Student: This site is mostly helical, with acidic and basic side chains crowded around a few leucines and a pair of asparagines. How does an antibody satisfy such mixed chemistry? The target is a DUF2732 family protein from Enterobacterales: MPEHMKRQDLNRNNDTAQLTAMLNSARLEGEKHAADKCSMRLDKLAAEAANNGLSAAEIIALIREESASLDSKGGAAWN

The starting antibody Fv, numbered sequentially along each chain, is: VH: EVQLVESGGGLIQPGGSLRLSCAASGFTISSVMMSWVRQAPGKGLEWVSVILIEGRTSYADSVKGRFTISRDNSKNTLYLQMSSLRAEDTAVYYCARSKLLALAYWGQGTMVTVSS VL: DIQMTQSPFTLSASVGDRVTITCRASQSINIIVNWYQQKPGKAPKLLIYATDELQSGVPSRFSGSESGTDFTLTISSLQPEDFATYYCQQSYKGVYTFGQGTKVEIK

Backbone model:
């Protein structure tokens, strides 16, 4: 096997591996960002309920509204 | 489609009484928090009152003891009973439906003028 | 109660400008701030709820953020239809409070 052909294959494999690592890193950062946003939103929702003395029925309604909002975000990026 | 239509505004003398109505459609009024918000001519928004899902009410200090928020679930209608009206109550009155604790849906408003 | 001090009162900008409106809460308490747009003769329209969430149908040039007691509405590239008055709002102990409003005028 010619050495220059083997080097071309290694360079292509290295470029592919580098692209895969970049895509993985972007995916993990997106997951962390989404988890951080969810954590903040849950904390804010709890604060809203406590700050305003909401009843169990009102808290359940807020949770269901938040759940519906999260479902709709499945097709859109969070800011 | 969510719609809110206010009615019952008009010209009234100081000390008078007036009842505003807000007919709701596209949702069940007892399943959400509902508010009244007013805006005096050329001025900003001022929250007036809220009724919560289980019927607890809250009022701005400026209207406490004079205004009563209520709803008739069989008519899917929100009310604001106003009494002891003053010139400073002159405003467009909006009803609004909550999303979380934001006011996501608004009617077009009804004008209340309190003047001699 | 929490007071919301909104600034500026009036803002003149050109189409394409980045516009920033701020509401400052009087206390360092964990709250949610909502933002509304109102055009002359019209009812207010919800733009941002839960501090940073776009309401359905609102263009992505609008965004909300917070830092400490400061809450910010940003329009990334002002459009002619964005001429309006903007209000912030929060709720605390069952009392809803609006900022004083910011009128955005297009040059």
């Amino acid at each position: 096997m010619p050495e220059h052909m083997k080097r071309q294959d290694l360079n292509r494999n290295n470029d592919t591996a580098q692209l895969t690592a970049m895509l993985n890193s972007a995916r993990l950062e997106g997951e962390k960002h989404a988890a951080d946003k969810c954590s903040m939103r849950l904390d804010k929702l709890a604060a809203e309920a406590a700050n305003n003395g909401l009843s169990a029925a009102e808290i359940i309604a807020l949770i269901r509204e938040e759940s519906a909002s999260l479902d709709s975000k499945g097709g859109a990026a969070w800011n | 489609e969510v719609q809110l239509v206010e009615s019952g505004g008009g010209l009234i003398q100081p000390g008078g009484s007036l009842r505003l109505s807000c007919a709701a459609s596209g949702f069940t009024i007892s399943s959400v928090m509902m508010s009244w918000v007013r805006q005096a001519p050329g001025k900003g928004l001022e929250w007036v009152s809220v009724i919560l899902i289980e019927g607890r009410t809250s009022y701005a200090d400026s209207v406490k003891g004079r205004f009563t928020i209520s709803r008739d679930n069989s008519k899917n209608t929100l009310y604001l009973q106003m009494s002891s009206l003053r010139a400073e109550d002159t405003a467009v009155y909006y009803c609004a439906r909550s999303k979380l604790l934001a006011l996501a849906y608004w009617g077009q408003g009804t004008m209340v003028t309190v003047s001699s | 109660d929490i007071q919301m001090t909104q600034s500026p009162f009036t803002l003149s900008a050109s189409v394409g400008d980045r516009v920033t409106i701020t509401c400052r809460a009087s206390q360092s308490i964990n709250i949610i701030v909502n933002w509304y747009q109102q055009k002359p003769g019209k009812a207010p329209k919800l733009l941002i709820y839960a501090t940073d969430e776009l309401q359905s149908g609102v263009p992505s040039r609008f965004s909300g953020s917070e830092s400490g007691t400061d809450f910010t509405l940003t329009i990334s590239s002002l459009q002619p239809e964005d001429f309006a008055t903007y209000y912030c709002q929060q709720s605390y102990k069952g009392v809803y409070t609006f900022g004083q409003g910011t009128k955005v005028e297009i040059k």

Tutor: Each trial is compared with the parent sequence, the best design so far. All structures, and all verdicts on whether binding rises, falls or holds, are computed rather than measured.

Student: Evaluate heavy leucine 101 to serine, in CDR-H3: better, worse or equivalent?

Tutor: A worse binder, by prediction. Leucine rests against target Glu48 and Asn52, whereas serine only hydrogen-bonds to Glu48. Those bonds probably cannot repay the lost nonpolar surface.

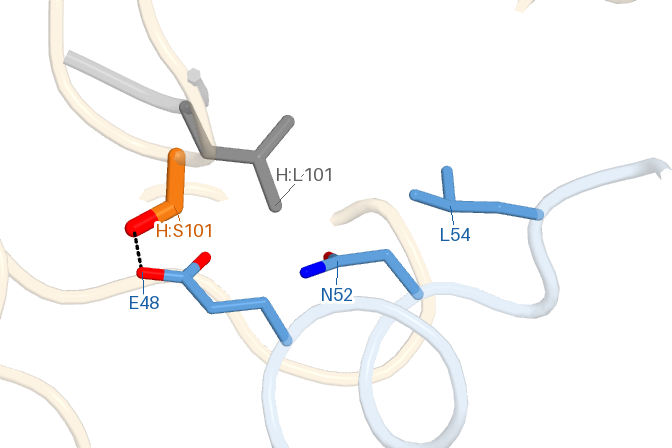
Heavy leucine 101 to serine near target Glu48, Asn52 and Leu54, with the old side chain gray, the new orange and the target blue. These views use one predicted model apiece and draw its polar contacts as dashes; the discussion ignores those that don't recur across predictions.

Student: What do heavy leucine 52 to lysine and arginine 56 to threonine, in CDR-H2, do to affinity?

Tutor: Predicted affinity holds steady. Threonine drops arginine's hydrogen bonds to the backbone of target Asn52 and Gly53. Lysine keeps leucine's contact with target Glu58 and picks up the Asn52 bond, perhaps compensating.

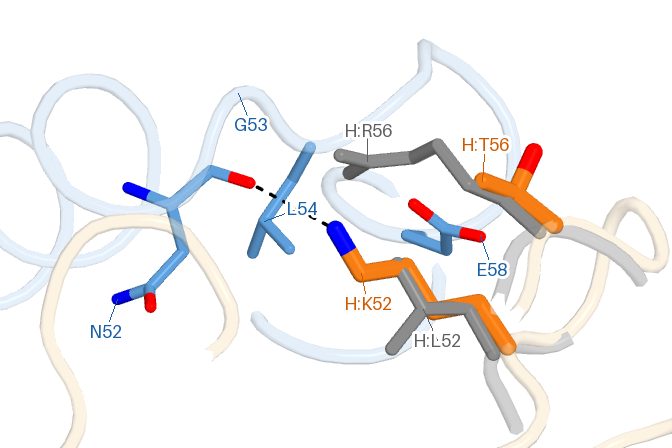
Heavy leucine 52 to lysine and arginine 56 to threonine, with target Asn52, Gly53, Leu54 and Glu58.

Student: How would you describe the impact of heavy leucine 101 to phenylalanine with light asparagine 30 to aspartate, in CDR-L1?

Tutor: Negative, the model suggests. Phenylalanine adds contact with target Leu54, and aspartate trades hydrogen bonds to target Asp43 and Lys44 for a Lys44 salt bridge. However, heavy Glu54 and Leu100 lose backbone bonds to the target. Neither swap can be blamed alone.

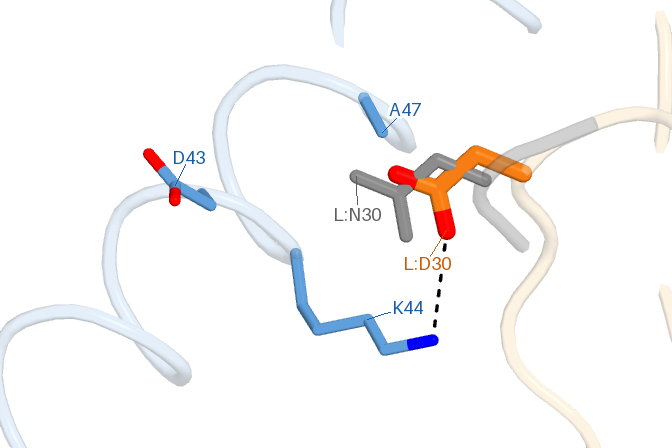
Light asparagine 30 to aspartate, with target Asp43, Lys44 and Ala47.

Student: With heavy leucine 101 to arginine and light isoleucine 31 to valine, does the binder hold on differently?

Tutor: Yes, it is predicted to lose hold badly. Leucine lay against target Glu48 and Asn52, and isoleucine's backbone bonded to target Lys44. The variant cannot be placed reliably, so the cause stays unknown.

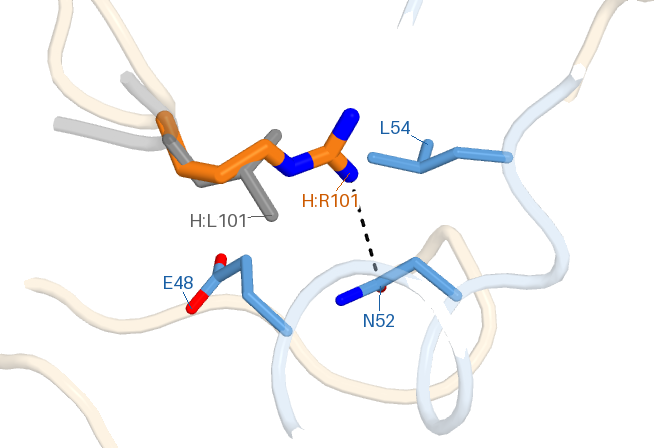
Heavy leucine 101 to arginine, with target Glu48, Asn52 and Leu54.

Student: Is heavy leucine 52 to glutamate better, worse or equivalent?

Tutor: Equivalent, as modelled. Glutamate still leans on target Glu58 despite their like charges. Since lysine is also tolerated, charge seems to matter little here.

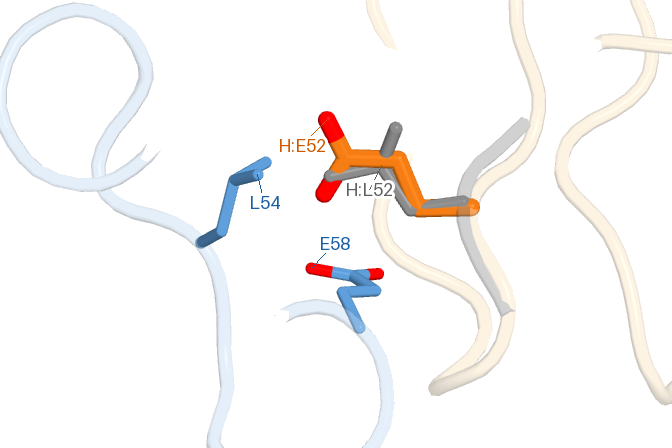
Heavy leucine 52 to glutamate, with target Leu54 and Glu58.

Student: What does light serine 91 to arginine, in CDR-L3, do to affinity?

Tutor: It lowers predicted affinity. Serine hydrogen-bonds to target Asn52 through side chain and backbone, while arginine merely presses against it, and heavy Arg56 loses its Asn52 bond too. Arginine may be too large for this spot.

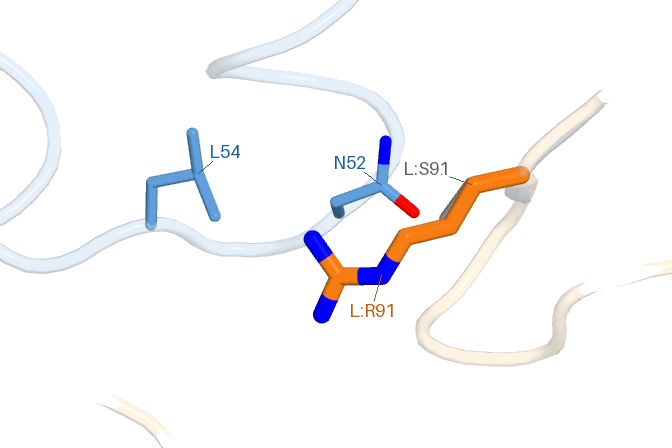
Light serine 91 to arginine, with target Asn52 and Leu54.

Student: What is the impact of heavy isoleucine 53 to glutamate, in CDR-H2?

Tutor: Most likely negative, by prediction. Isoleucine contacts target Glu58 and bonds to it through the backbone; glutamate only grazes target Ala61. The acidic helix face plausibly repels it.

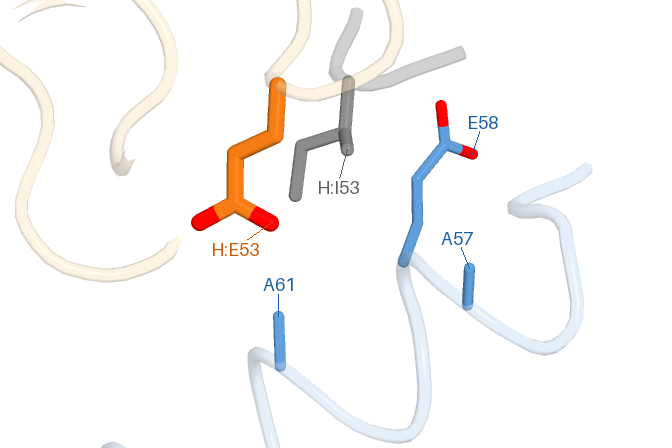
Heavy isoleucine 53 to glutamate, with target Ala57, Glu58 and Ala61.

Student: If we swap heavy arginine 56 to asparagine and light alanine 50 to glutamine, in CDR-L2, does the hold change?

Tutor: Yes, the computed hold is far weaker. Arginine bonded to the backbone of target Asn52 and Gly53, while alanine had no steady contact. No trustworthy complex emerges to show which swap is responsible.

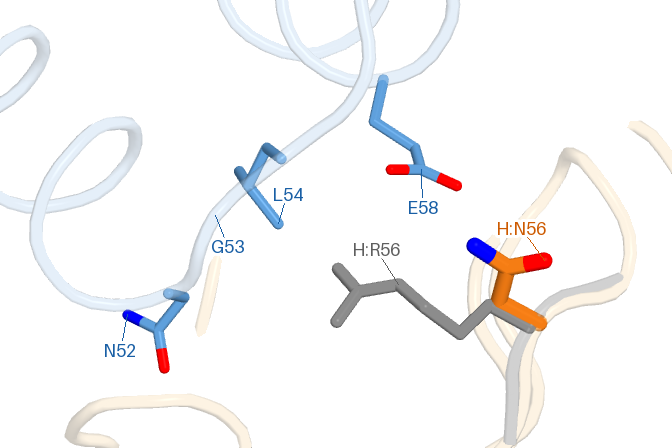
Heavy arginine 56 to asparagine, laid onto the parent's pose, with target Asn52, Gly53, Leu54 and Glu58.

Student: Evaluate heavy alanine 102 to glycine, in CDR-H3, with light serine 91 to asparagine.

Tutor: Equivalent, by prediction. Heavy 102 has no steady contact either way. Asparagine gives up serine's bonds and just brushes target Glu48 and Asn52, while heavy Leu100 gains contact with target Glu66, possibly offsetting that.

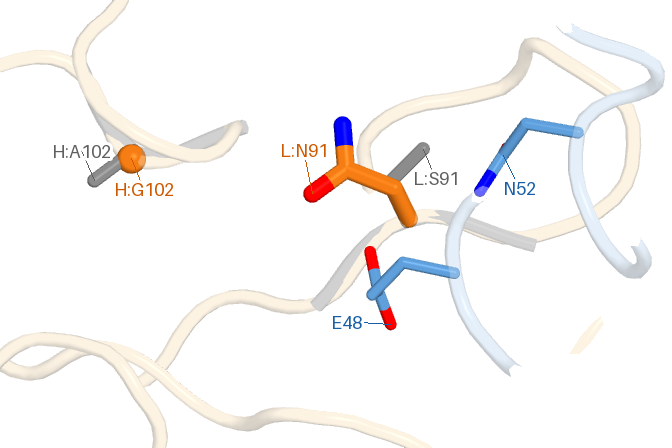
Light serine 91 to asparagine and heavy alanine 102 to glycine, with target Glu48 and Asn52.

Student: What does light asparagine 30 to lysine do to affinity?

Tutor: It raises predicted affinity, so this becomes the parent sequence. Lysine keeps the backbone bond to target Asn51 but sheds contacts with Asp43, Lys44 and Ala47. Target Lys44 leaves light Glu66 for light Asp52 and the backbone of light Ala50. That shift also occurs in losing trials, so the contacts don't explain the gain.

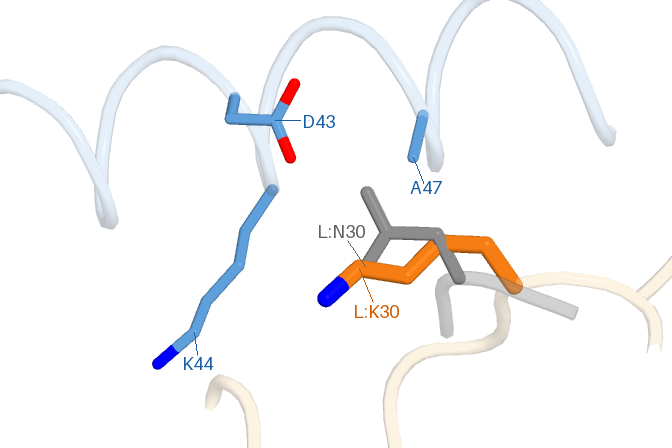
Light asparagine 30 to lysine, with target Asp43, Lys44 and Ala47.

Student: How would you describe heavy serine 98 to lysine with heavy leucine 101 to tyrosine, both in CDR-H3?

Tutor: Positive, the model suggests, and both join the parent sequence. Serine hardly reached target Glu65, whereas lysine forms a salt bridge with target Glu48. Leucine touched target Glu48 and Asn52; tyrosine lies against Lys44, Leu45, Glu48, Leu62 and Glu66, hydrogen-bonding to Glu66 and the Leu45 backbone. A ring with a hydroxyl plausibly suits this partly oily, partly polar patch, though neither swap is tested alone.

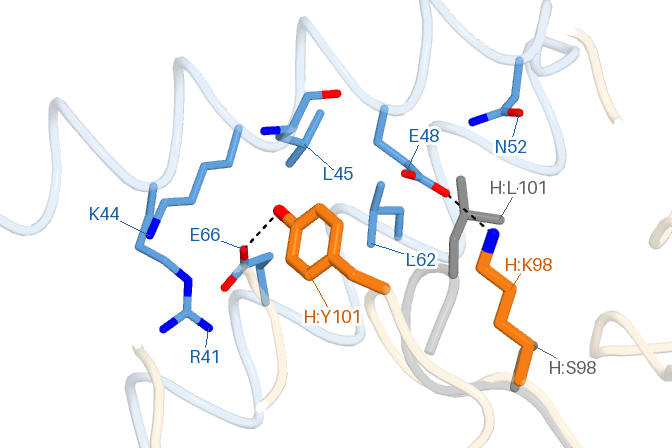
Heavy leucine 101 to tyrosine and serine 98 to lysine, with target Arg41, Lys44, Leu45, Glu48, Asn52, Leu62 and Glu66.

Student: With light glycine 94 to asparagine, in CDR-L3, does it hold on differently?

Tutor: Not really, as modelled. Asparagine keeps glycine's backbone bond to target Asn52 and adds side-chain contact, but light Tyr92 loses its bond there, perhaps cancelling the benefit.

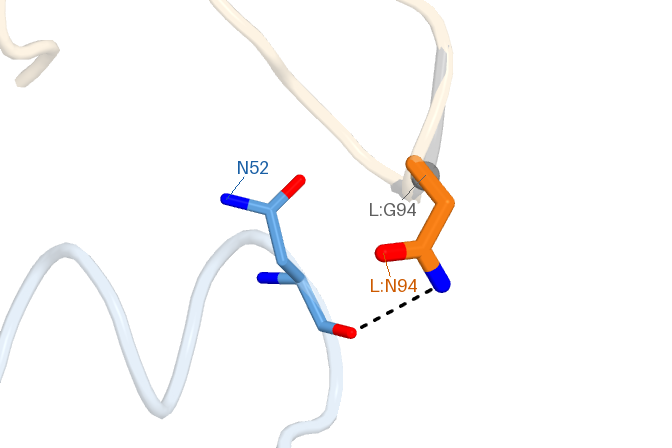
Light glycine 94 to asparagine, with target Asn52.

Student: Evaluate light serine 91 to asparagine by itself.

Tutor: Predicted to be equivalent. Asparagine preserves a hydrogen bond to target Asn52 and adds one to Glu48, while light Tyr92 again loses its bond. Either small polar residue seems to serve.

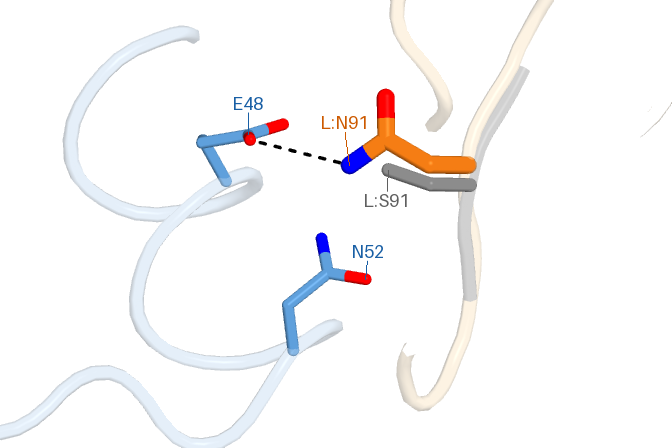
Light serine 91 to asparagine, with target Glu48 and Asn52.

Student: What does heavy methionine 33 to phenylalanine, in CDR-H1, do to affinity?

Tutor: Nothing meaningful, by prediction. Both nonpolar side chains cover target Leu54 and Glu58. That glutamate loses backbone bonds from heavy Ile53 and Glu54 but gains a salt bridge with heavy Arg56.

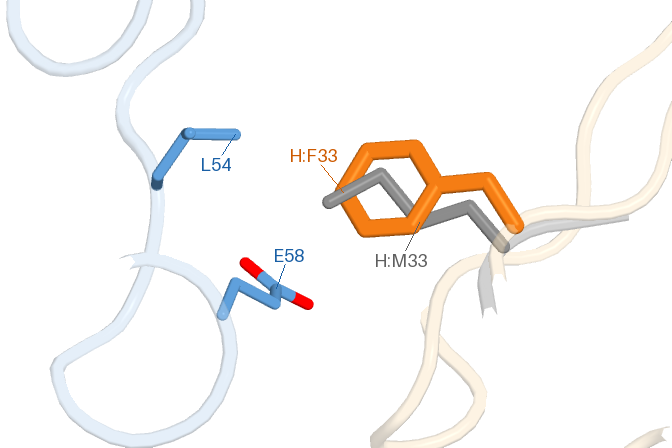
Heavy methionine 33 to phenylalanine, with target Leu54 and Glu58.

Student: And the impact of heavy lysine 99 to tyrosine, in CDR-H3?

Tutor: Negligible, the model suggests. Lysine skims target Glu65 and tyrosine sits more fully against it, evidently without much benefit.

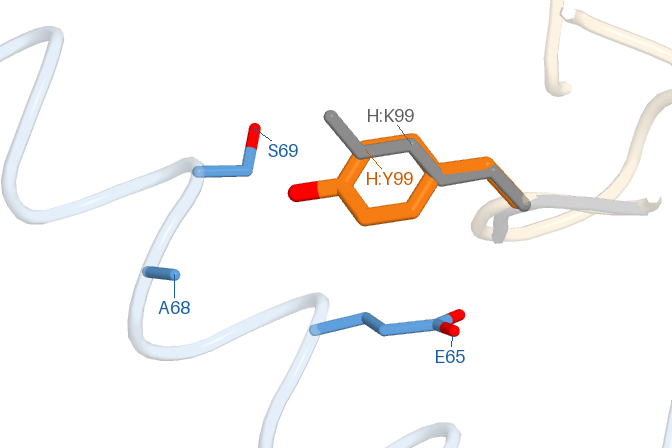
Heavy lysine 99 to tyrosine, with target Glu65, Ala68 and Ser69.

Student: If we swap light serine 91 to isoleucine and light lysine 93 to tyrosine, both in CDR-L3, does the hold change?

Tutor: Yes, the predicted hold falls sharply. Isoleucine touches target Asn52 but cannot form serine's hydrogen bond. Tyrosine keeps the backbone pairing with target Asn51 yet loses lysine's backbone bond to Asn52. Stripping Asn52 of polar partners may be the cost, though the swaps cannot be separated.

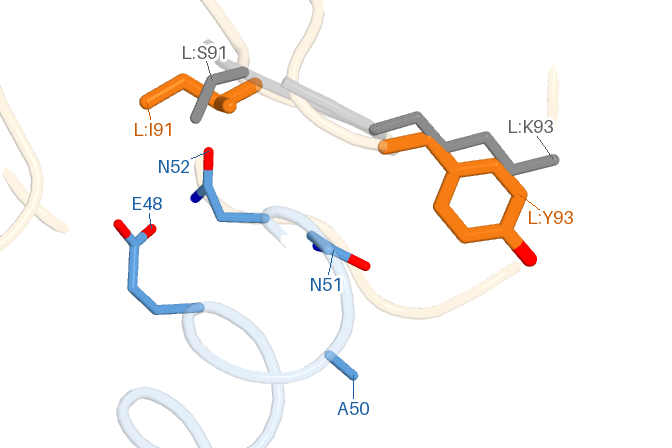
Light lysine 93 to tyrosine and serine 91 to isoleucine, with target Glu48, Ala50, Asn51 and Asn52.

Student: Is heavy isoleucine 53 to arginine better, worse or equivalent?

Tutor: Equivalent, as computed. Like glutamate earlier, arginine abandons target Glu58, but it lies against target Ala61 and forms a salt bridge with Glu65. Positive charge seems to recover what negative charge cannot.

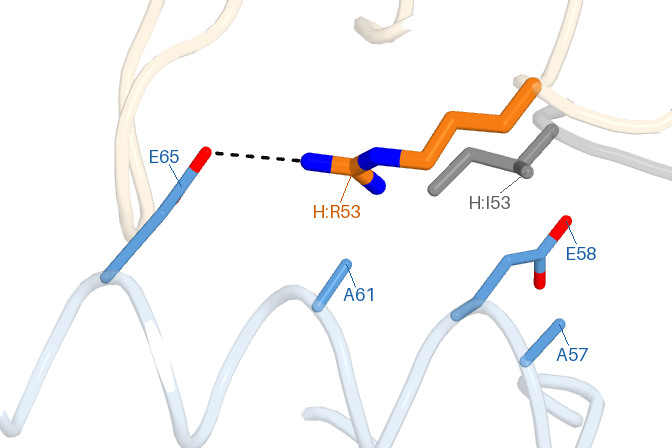
Heavy isoleucine 53 to arginine, with target Ala57, Glu58, Ala61 and Glu65.

Student: What does light aspartate 52 to asparagine, in CDR-L2, do to affinity?

Tutor: Predicted affinity holds steady. The salt bridge with target Lys44 becomes a hydrogen bond, so a neutral polar partner appears sufficient.

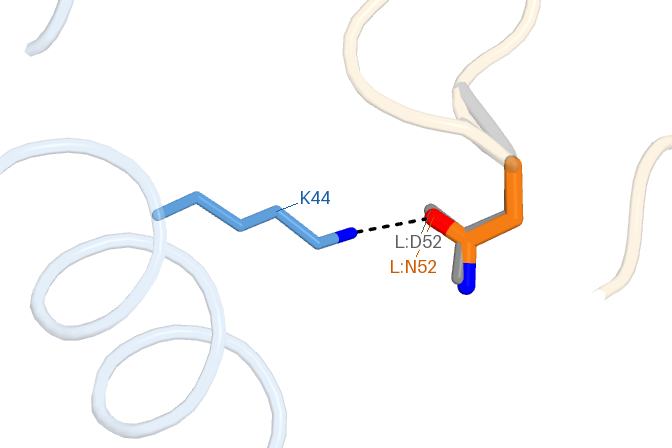
Light aspartate 52 to asparagine, with target Lys44.

Student: Which design comes out best overall?

Tutor: The one carrying light Lys30, heavy Lys98 and heavy Tyr101. It is predicted to bind better than the start, with moderate confidence in the interface: VH: EVQLVESGGGLIQPGGSLRLSCAASGFTISSVMMSWVRQAPGKGLEWVSVILIEGRTSYADSVKGRFTISRDNSKNTLYLQMSSLRAEDTAVYYCARKKLYALAYWGQGTMVTVSS VL: DIQMTQSPFTLSASVGDRVTITCRASQSIKIIVNWYQQKPGKAPKLLIYATDELQSGVPSRFSGSESGTDFTLTISSLQPEDFATYYCQQSYKGVYTFGQGTKVEIK

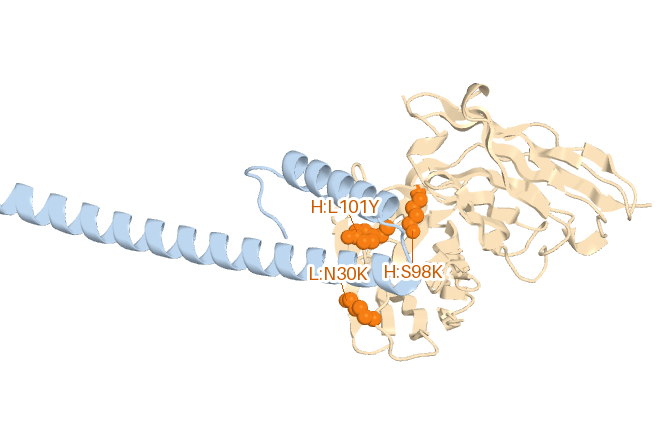
The final complex, with the target pale blue, the binder pale orange and the changed side chains as orange spheres.

Student: So what does this target want from a binder?

Tutor: The predictions favor heavy Tyr101 across the patch around target Leu45 and Leu62, together with heavy Lys98 opposite target Glu48. They also favor lysine at light 30, for unclear reasons. Target Asn51 and Asn52 take hydrogen bonds from light 91 to 94, largely through the backbone, with a small polar side chain preferred at 91.

Target Lys44 accepts aspartate or asparagine at light 52, while light Glu53, never varied, pairs with target Arg41 and Lys73. Around target Glu58, heavy 33 takes methionine or phenylalanine, heavy 52 tolerates either charge, and heavy 53 takes isoleucine or arginine.

The predictions disfavor serine at heavy 101, glutamate at heavy 53 and arginine at light 91. The steepest predicted losses come from pairs, where blame is unresolved: heavy Arg101 with light Val31, heavy Asn56 with light Gln50, and light Ile91 with light Tyr93.